# Editing a minibinder against a Fis family transcriptional regulator

The surface covered by this 71-residue minibinder was a largely helical face of a Fis family transcriptional regulator from Burkholderiaceae, where aliphatic and aromatic side chains lay among charged ones. All structures and outcomes described here were computed with a structural model, so they are plausible predictions that no measurement has verified.

Target sequence: MGRNATRRAARAGLTKEMLLPLSSGKVRALSLENHLAFATVCAGQANVGQIVNLLRVIYLAFYLRTETTSGATLRIYQQAEAALDACIGRAESGERWMLLDDERAAVERVLAIHDEQLVAVPKHRYLAAWDRLQRFITSTSGSPVPAAQAE

Starting binder sequence: SKRIEKLLLIAIAILNGDDDLLEEYDDFVKGLSRKDVMLLLKIMNKFEMFIFFNDDGDDVRDKFRILIKKQ

The binder's third helix made most of the starting contacts. Its R34 paired with target E81 and D85, its L41 lay against target V52, R56, Y59 and I137, and its far end covered target Y126 and W130. Each variant was made from the baseline, meaning the best design up to that point.

Variant 1. With L41I and M49F in helix 3, the binder was predicted to underperform the baseline. Binder residue 41 traded target V52 for L55, while residue 49 kept target W130 but exchanged D131 and Q134 for L127. The pose shifted, suggesting that shape mattered even among hydrophobic side chains.

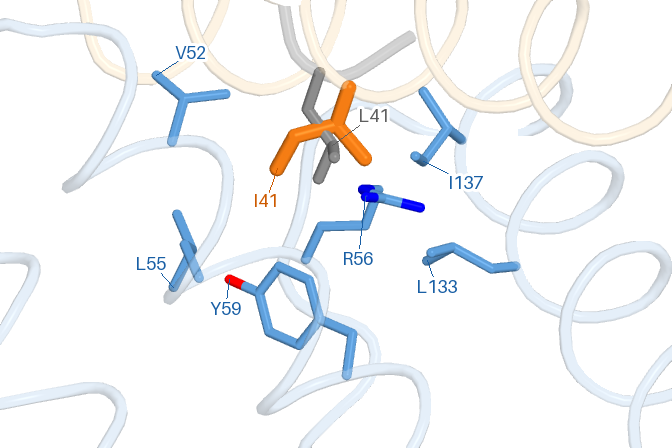
Binder edit L41I is shown with the old side chain gray, the new one orange, and target residues including V52, L55 and Y59 blue. In every panel, a dashed line is a polar contact in that particular model; the text goes by what most predictions agree on, which may be fewer bonds.

Variant 2. The edits V29A in helix 2 and F64I in helix 4 probably left the binder holding the target more tightly, according to the model. Alanine still met target V48, and binder residue 64 had no lasting target contact before or after. The pose shifted, with binder D26 hydrogen-bonding to target W97 and binder K30 reaching target A91 and the E95 backbone. A smaller residue 29 may have let helix 2 settle closer, although neither edit was tested alone. Both were carried forward.

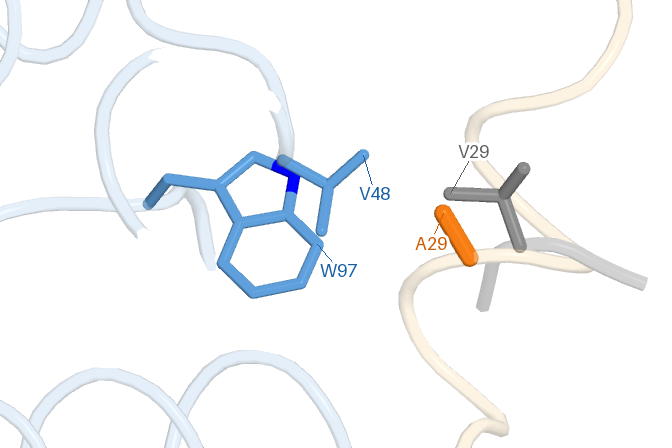
Binder edit V29A is shown with target V48 and W97.

Variant 3. Between the baseline and the variant carrying K30A and M49L, the better predicted binder was the baseline, by far. Binder K30 had rested against target A91 and W97 and hydrogen-bonded to the E95 backbone, whereas alanine only grazed that region. Binder L49 kept target W130 and added D131, so the missing lysine seemed the likelier cause.

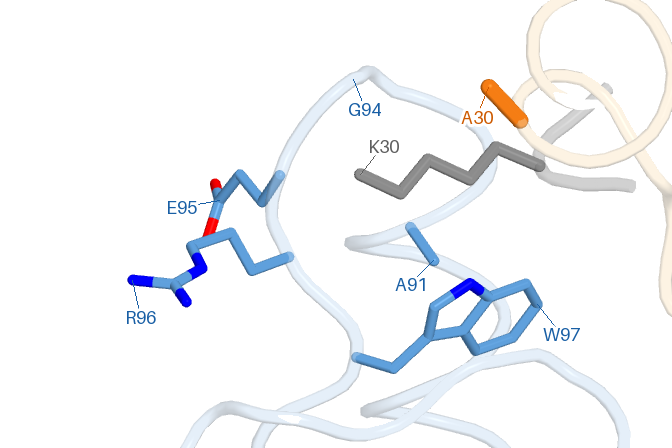
Binder edit K30A is shown with target A91, E95 and W97.

Variant 4. L40I and F52Y, both in helix 3, gave parity in predicted affinity. Binder residue 40 kept target V52 but lost V48, while residue 52 kept target K26 and moved from Y126 to L127 and W130. These conservative edits may have been individually harmless or may have offset each other. The baseline stayed.

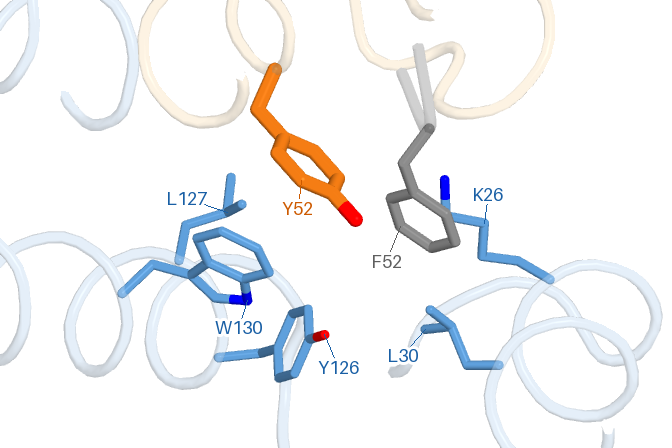
Binder edit F52Y is shown with target K26, Y126, L127 and W130, with the old binder laid onto the new pose.

Variant 5. Checked in silico, K30R, L40N, F52Y and R65L looked like a large downgrade. In a shifted pose, binder R30 preserved the lysine's partners, Y52 met only target L127, and binder residue 65 remained off the interface. Binder N40 lost target V48 and scarcely reached V52. Placing a polar amide beside these valines was a plausible cost.

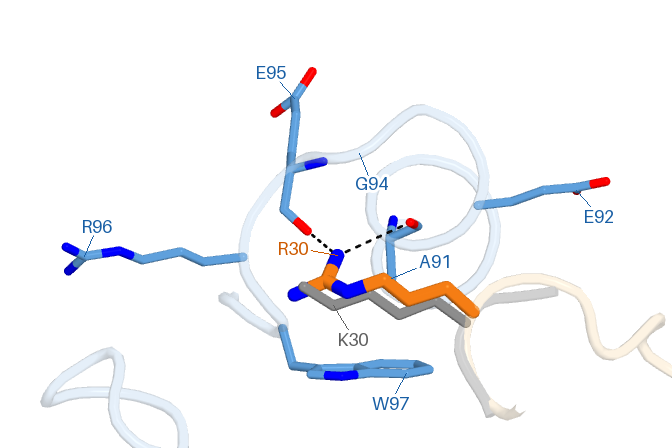
Binder edit K30R is shown with target A91, E95 and W97.

Variant 6. With A29G and E48L, computed affinity declined relative to the baseline. Binder residue 48 still lay against target W130, but glycine lost target V48, and neighbouring binder K30 let go of target A91, E95 and W97. Glycine lacks a side chain and favors helices poorly, so it may have loosened helix 2.

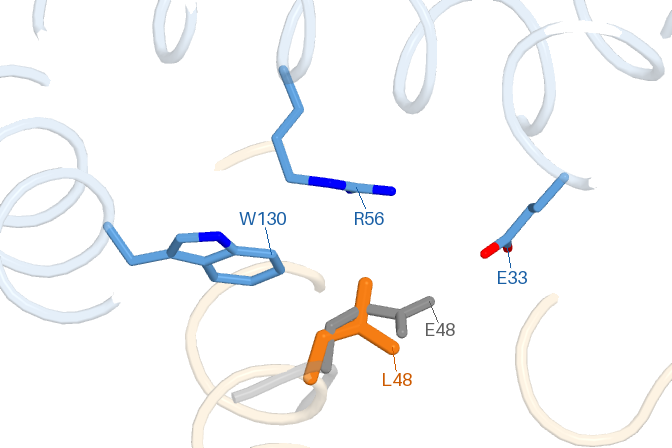
Binder edit E48L is shown with target E33, R56 and W130.

Variant 7. The set R34K, K42S, F52Y and G57N was predicted to outperform the baseline. Binder K34 kept the salt bridges to target E81 and D85 and the hydrogen bond to Y59. Binder S42 hydrogen-bonded to target Q134, as the lysine had done through its backbone, and kept I137 but lost T138. Binder Y52 lay against target Y126 and L127, while binder loop residue 57 made no lasting contact. Binder K30 also gained a backbone-to-backbone hydrogen bond with target E92. No single edit could be credited, and all four entered the baseline.

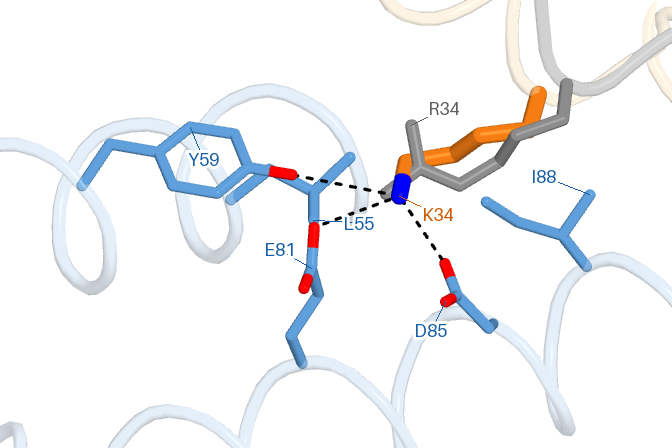
Binder edit R34K is shown with target Y59, E81 and D85.

Variant 8. In the model, K30S and S42A probably left the binder holding the target less tightly. Binder S30 only skimmed target A91, E92 and W97, and the hydrogen bond from binder D26 to target W97 disappeared. Binder A42 retained target I137 and a backbone hydrogen bond to Q134, which pointed to the short reach of S30 as the larger problem.

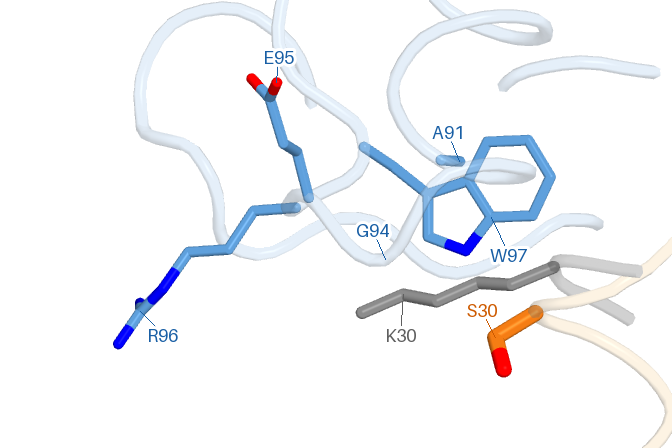
Binder edit K30S is shown with target A91, E95 and W97.

Variant 9. Of the baseline and the variant with L22Q, A29G, K30F and L41A, the baseline was expected to bind far better. Binder Q22 hardly reached target N47, and binder G29 left target V48. Binder F30, whose ring cannot replace lysine's hydrogen bonding, met only target G94. In helix 3, A41 merely brushed target V52 and I137, so both helices appeared to lose support.

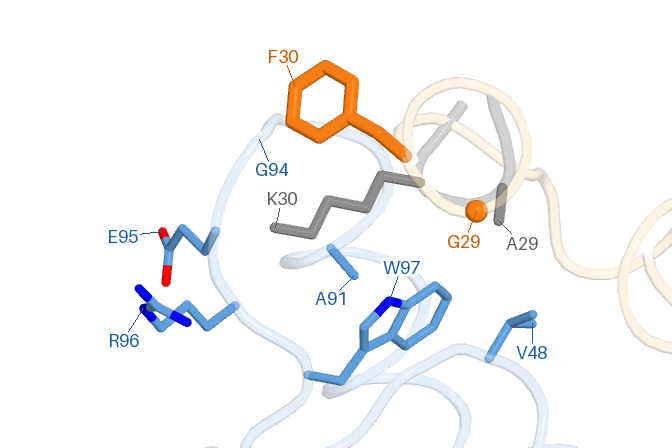
Binder edits K30F and A29G are shown with target V48, G94 and W97.

Variant 10. L32M, K34Q, L40R and E48V brought a large loss of predicted affinity. The model could not place this variant reliably, so its contacts offered no explanation. Judging from the baseline, K34Q removed the charge facing target E81 and D85, and L40R put a charge where leucine had covered target V48 and V52.

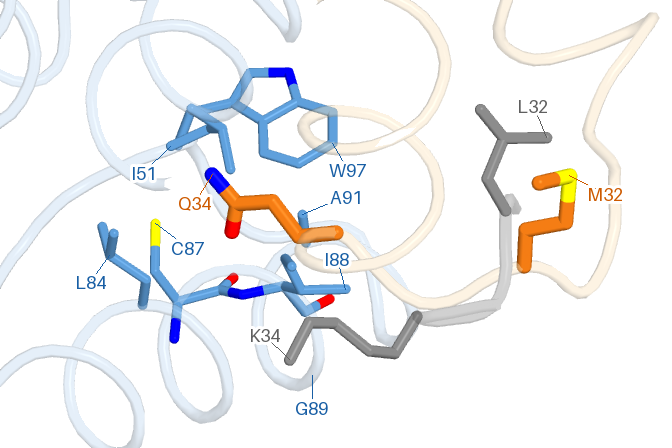
Binder edits K34Q and L32M are shown with target L84, I88 and A91, with the variant laid onto the earlier design's pose.

Variant 11. Evaluated in silico, K30E and K46N looked like a downgrade. Binder N46 formed a hydrogen bond to target Q134, where lysine had simply leaned. Binder E30, however, lost the bonds to the target E92 and E95 backbones. A carboxylate cannot donate a hydrogen bond to a backbone carbonyl, and those target glutamates may also have repelled it.

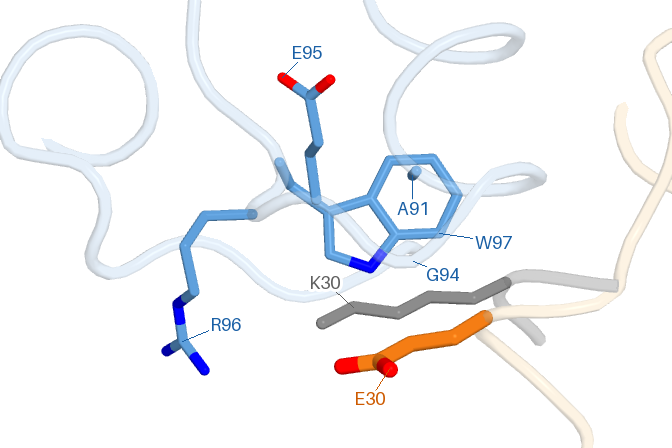
Binder edit K30E is shown with target A91, E95 and W97.

Variant 12. With K30E, K34R, M44E and K46E, computed affinity fell far below the baseline's. Binder E30 made no lasting contact, whereas R34 kept the salt bridges and E46 hydrogen-bonded to target Q134. Binder E44 replaced methionine against target V52, and binder L40 lost that valine as the pose shifted. A charge on this nonpolar patch may have compounded the loss at binder position 30.

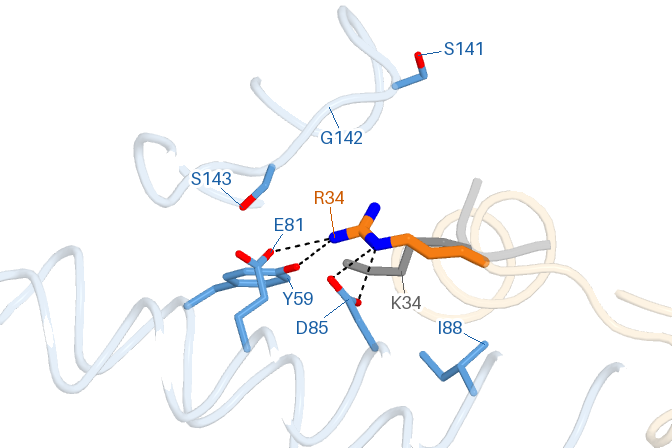
Binder edit K34R is shown with target Y59, E81 and D85.

Variant 13. The set N16A, E23K, K30S and S42A was predicted to fall short of the baseline. Binder residues 16 and 23 were off the interface before and after, and A42 behaved as in variant 8. Binder S30 kept only the backbone bond to target E92, and binder D26 again lost target W97. The two added edits did not rescue the K30S and S42A pair.

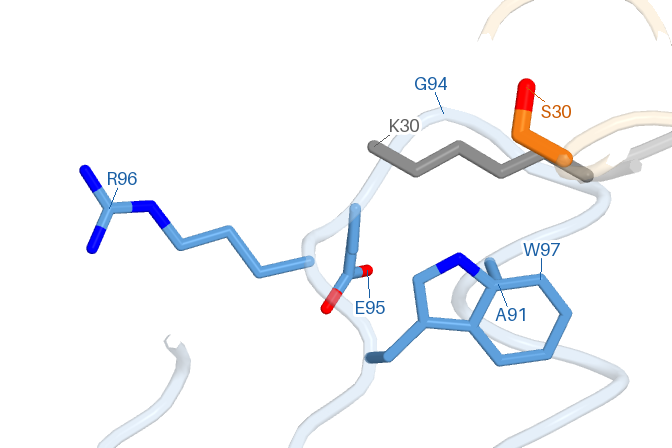
Binder edit K30S is shown with target A91, G94, E95 and W97.

Variant 14. According to the model, L32V, L40I, L41G and K46E probably weakened binding. Binder loop residue 32 stayed marginal, I40 lost target V48, and binder E46 hydrogen-bonded to target Q134. Binder G41 gave up target Y59 and I137 and only grazed V52 and R56. The pose shifted, perhaps in response to the space that the leucine had vacated.

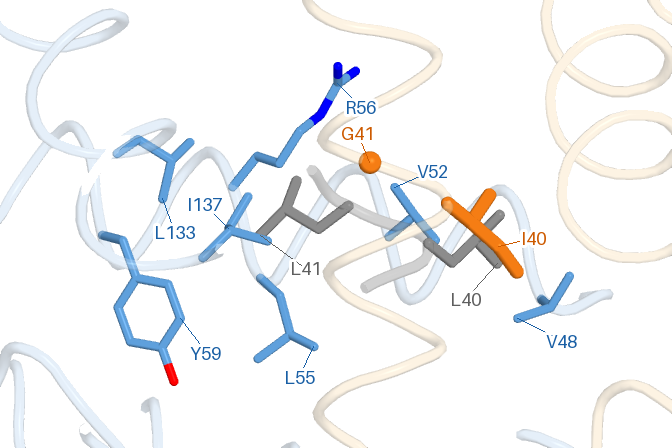
Binder edits L41G and L40I are shown with target V48, V52, Y59 and I137.

Variant 15. Between the baseline and the variant with A29R and E48P, the prediction strongly favored the baseline. Binder R29 met target W97 instead of V48, apparently crowding its neighbours, since binder D26 lost target W97 and binder K30 lost target A91 and E92. Binder P48 still touched target W130, but proline lacks a backbone amide hydrogen and may have strained helix 3.

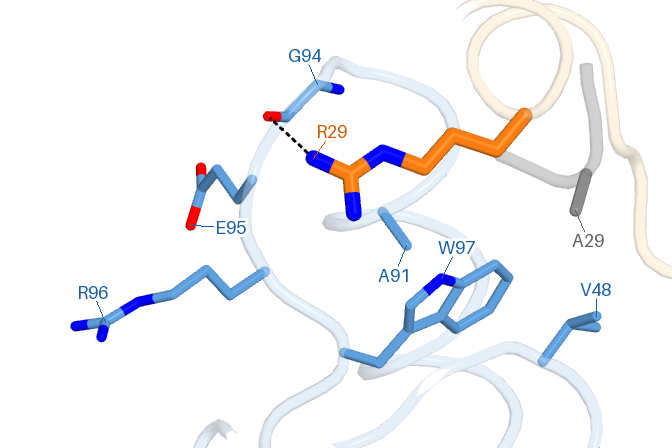
Binder edit A29R is shown with target V48, A91 and W97.

Variant 16. L8I, I14L, K30A and L40V produced a loss of predicted affinity. In binder helix 1, residue 8 stayed off the interface and residue 14 kept target G49. Binder A30 made only faint contact with target A91, E92 and W97, and binder V40 lost target V48. Either shortened side chain could have contributed.

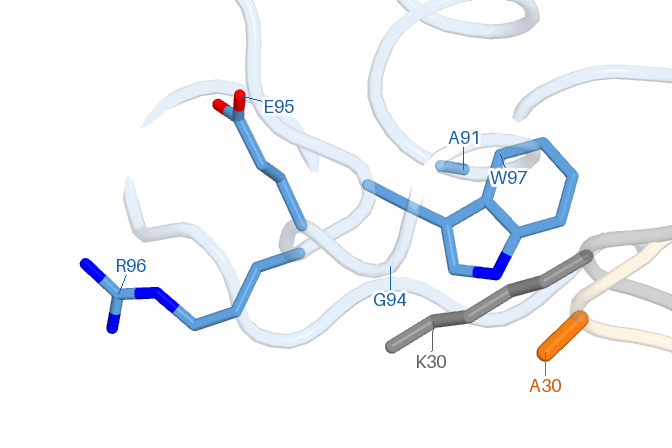
Binder edit K30A is shown with target A91, G94, E95 and W97.

The best design overall was variant 7, which carried V29A, R34K, K42S, F52Y, G57N and F64I. It was predicted to bind far better than the starting design, and its interface was modelled with confidence.

Final binder sequence: SKRIEKLLLIAIAILNGDDDLLEEYDDFAKGLSKKDVMLLLSIMNKFEMFIYFNDDNDDVRDKIRILIKKQ

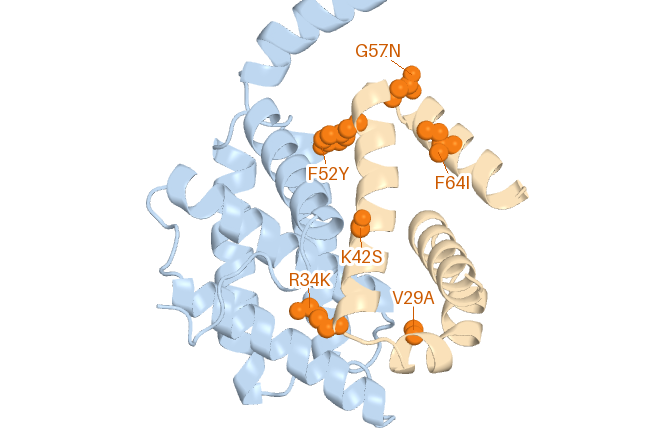
The final complex is shown with the target pale blue, the binder pale orange, and side chains that differ from the start as orange spheres.

On binder helix 2, the predictions favored a small alanine at 29 against target V48, aspartate at 26 bonded to target W97, and lysine at 30 reaching target A91, E92, E95 and W97. Every variant that replaced this lysine fared worse, although always alongside other edits, and only arginine preserved its contacts.

On binder helix 3, they favored hydrophobic side chains at 40, 41 and 44 around target V52, particularly leucine at 41, and a positive charge at 34 facing target E81 and D85. The best design also set binder S42 beside target Q134, binder M49 against target W130, and binder Y52 against target Y126 and L127, although their separate contributions were unresolved. The predictions disfavored variants with short, acidic or aromatic residues at binder position 30, polar or charged residues at 40 or 44, a truncated side chain at 41, glycine or arginine at 29, or proline within helix 3.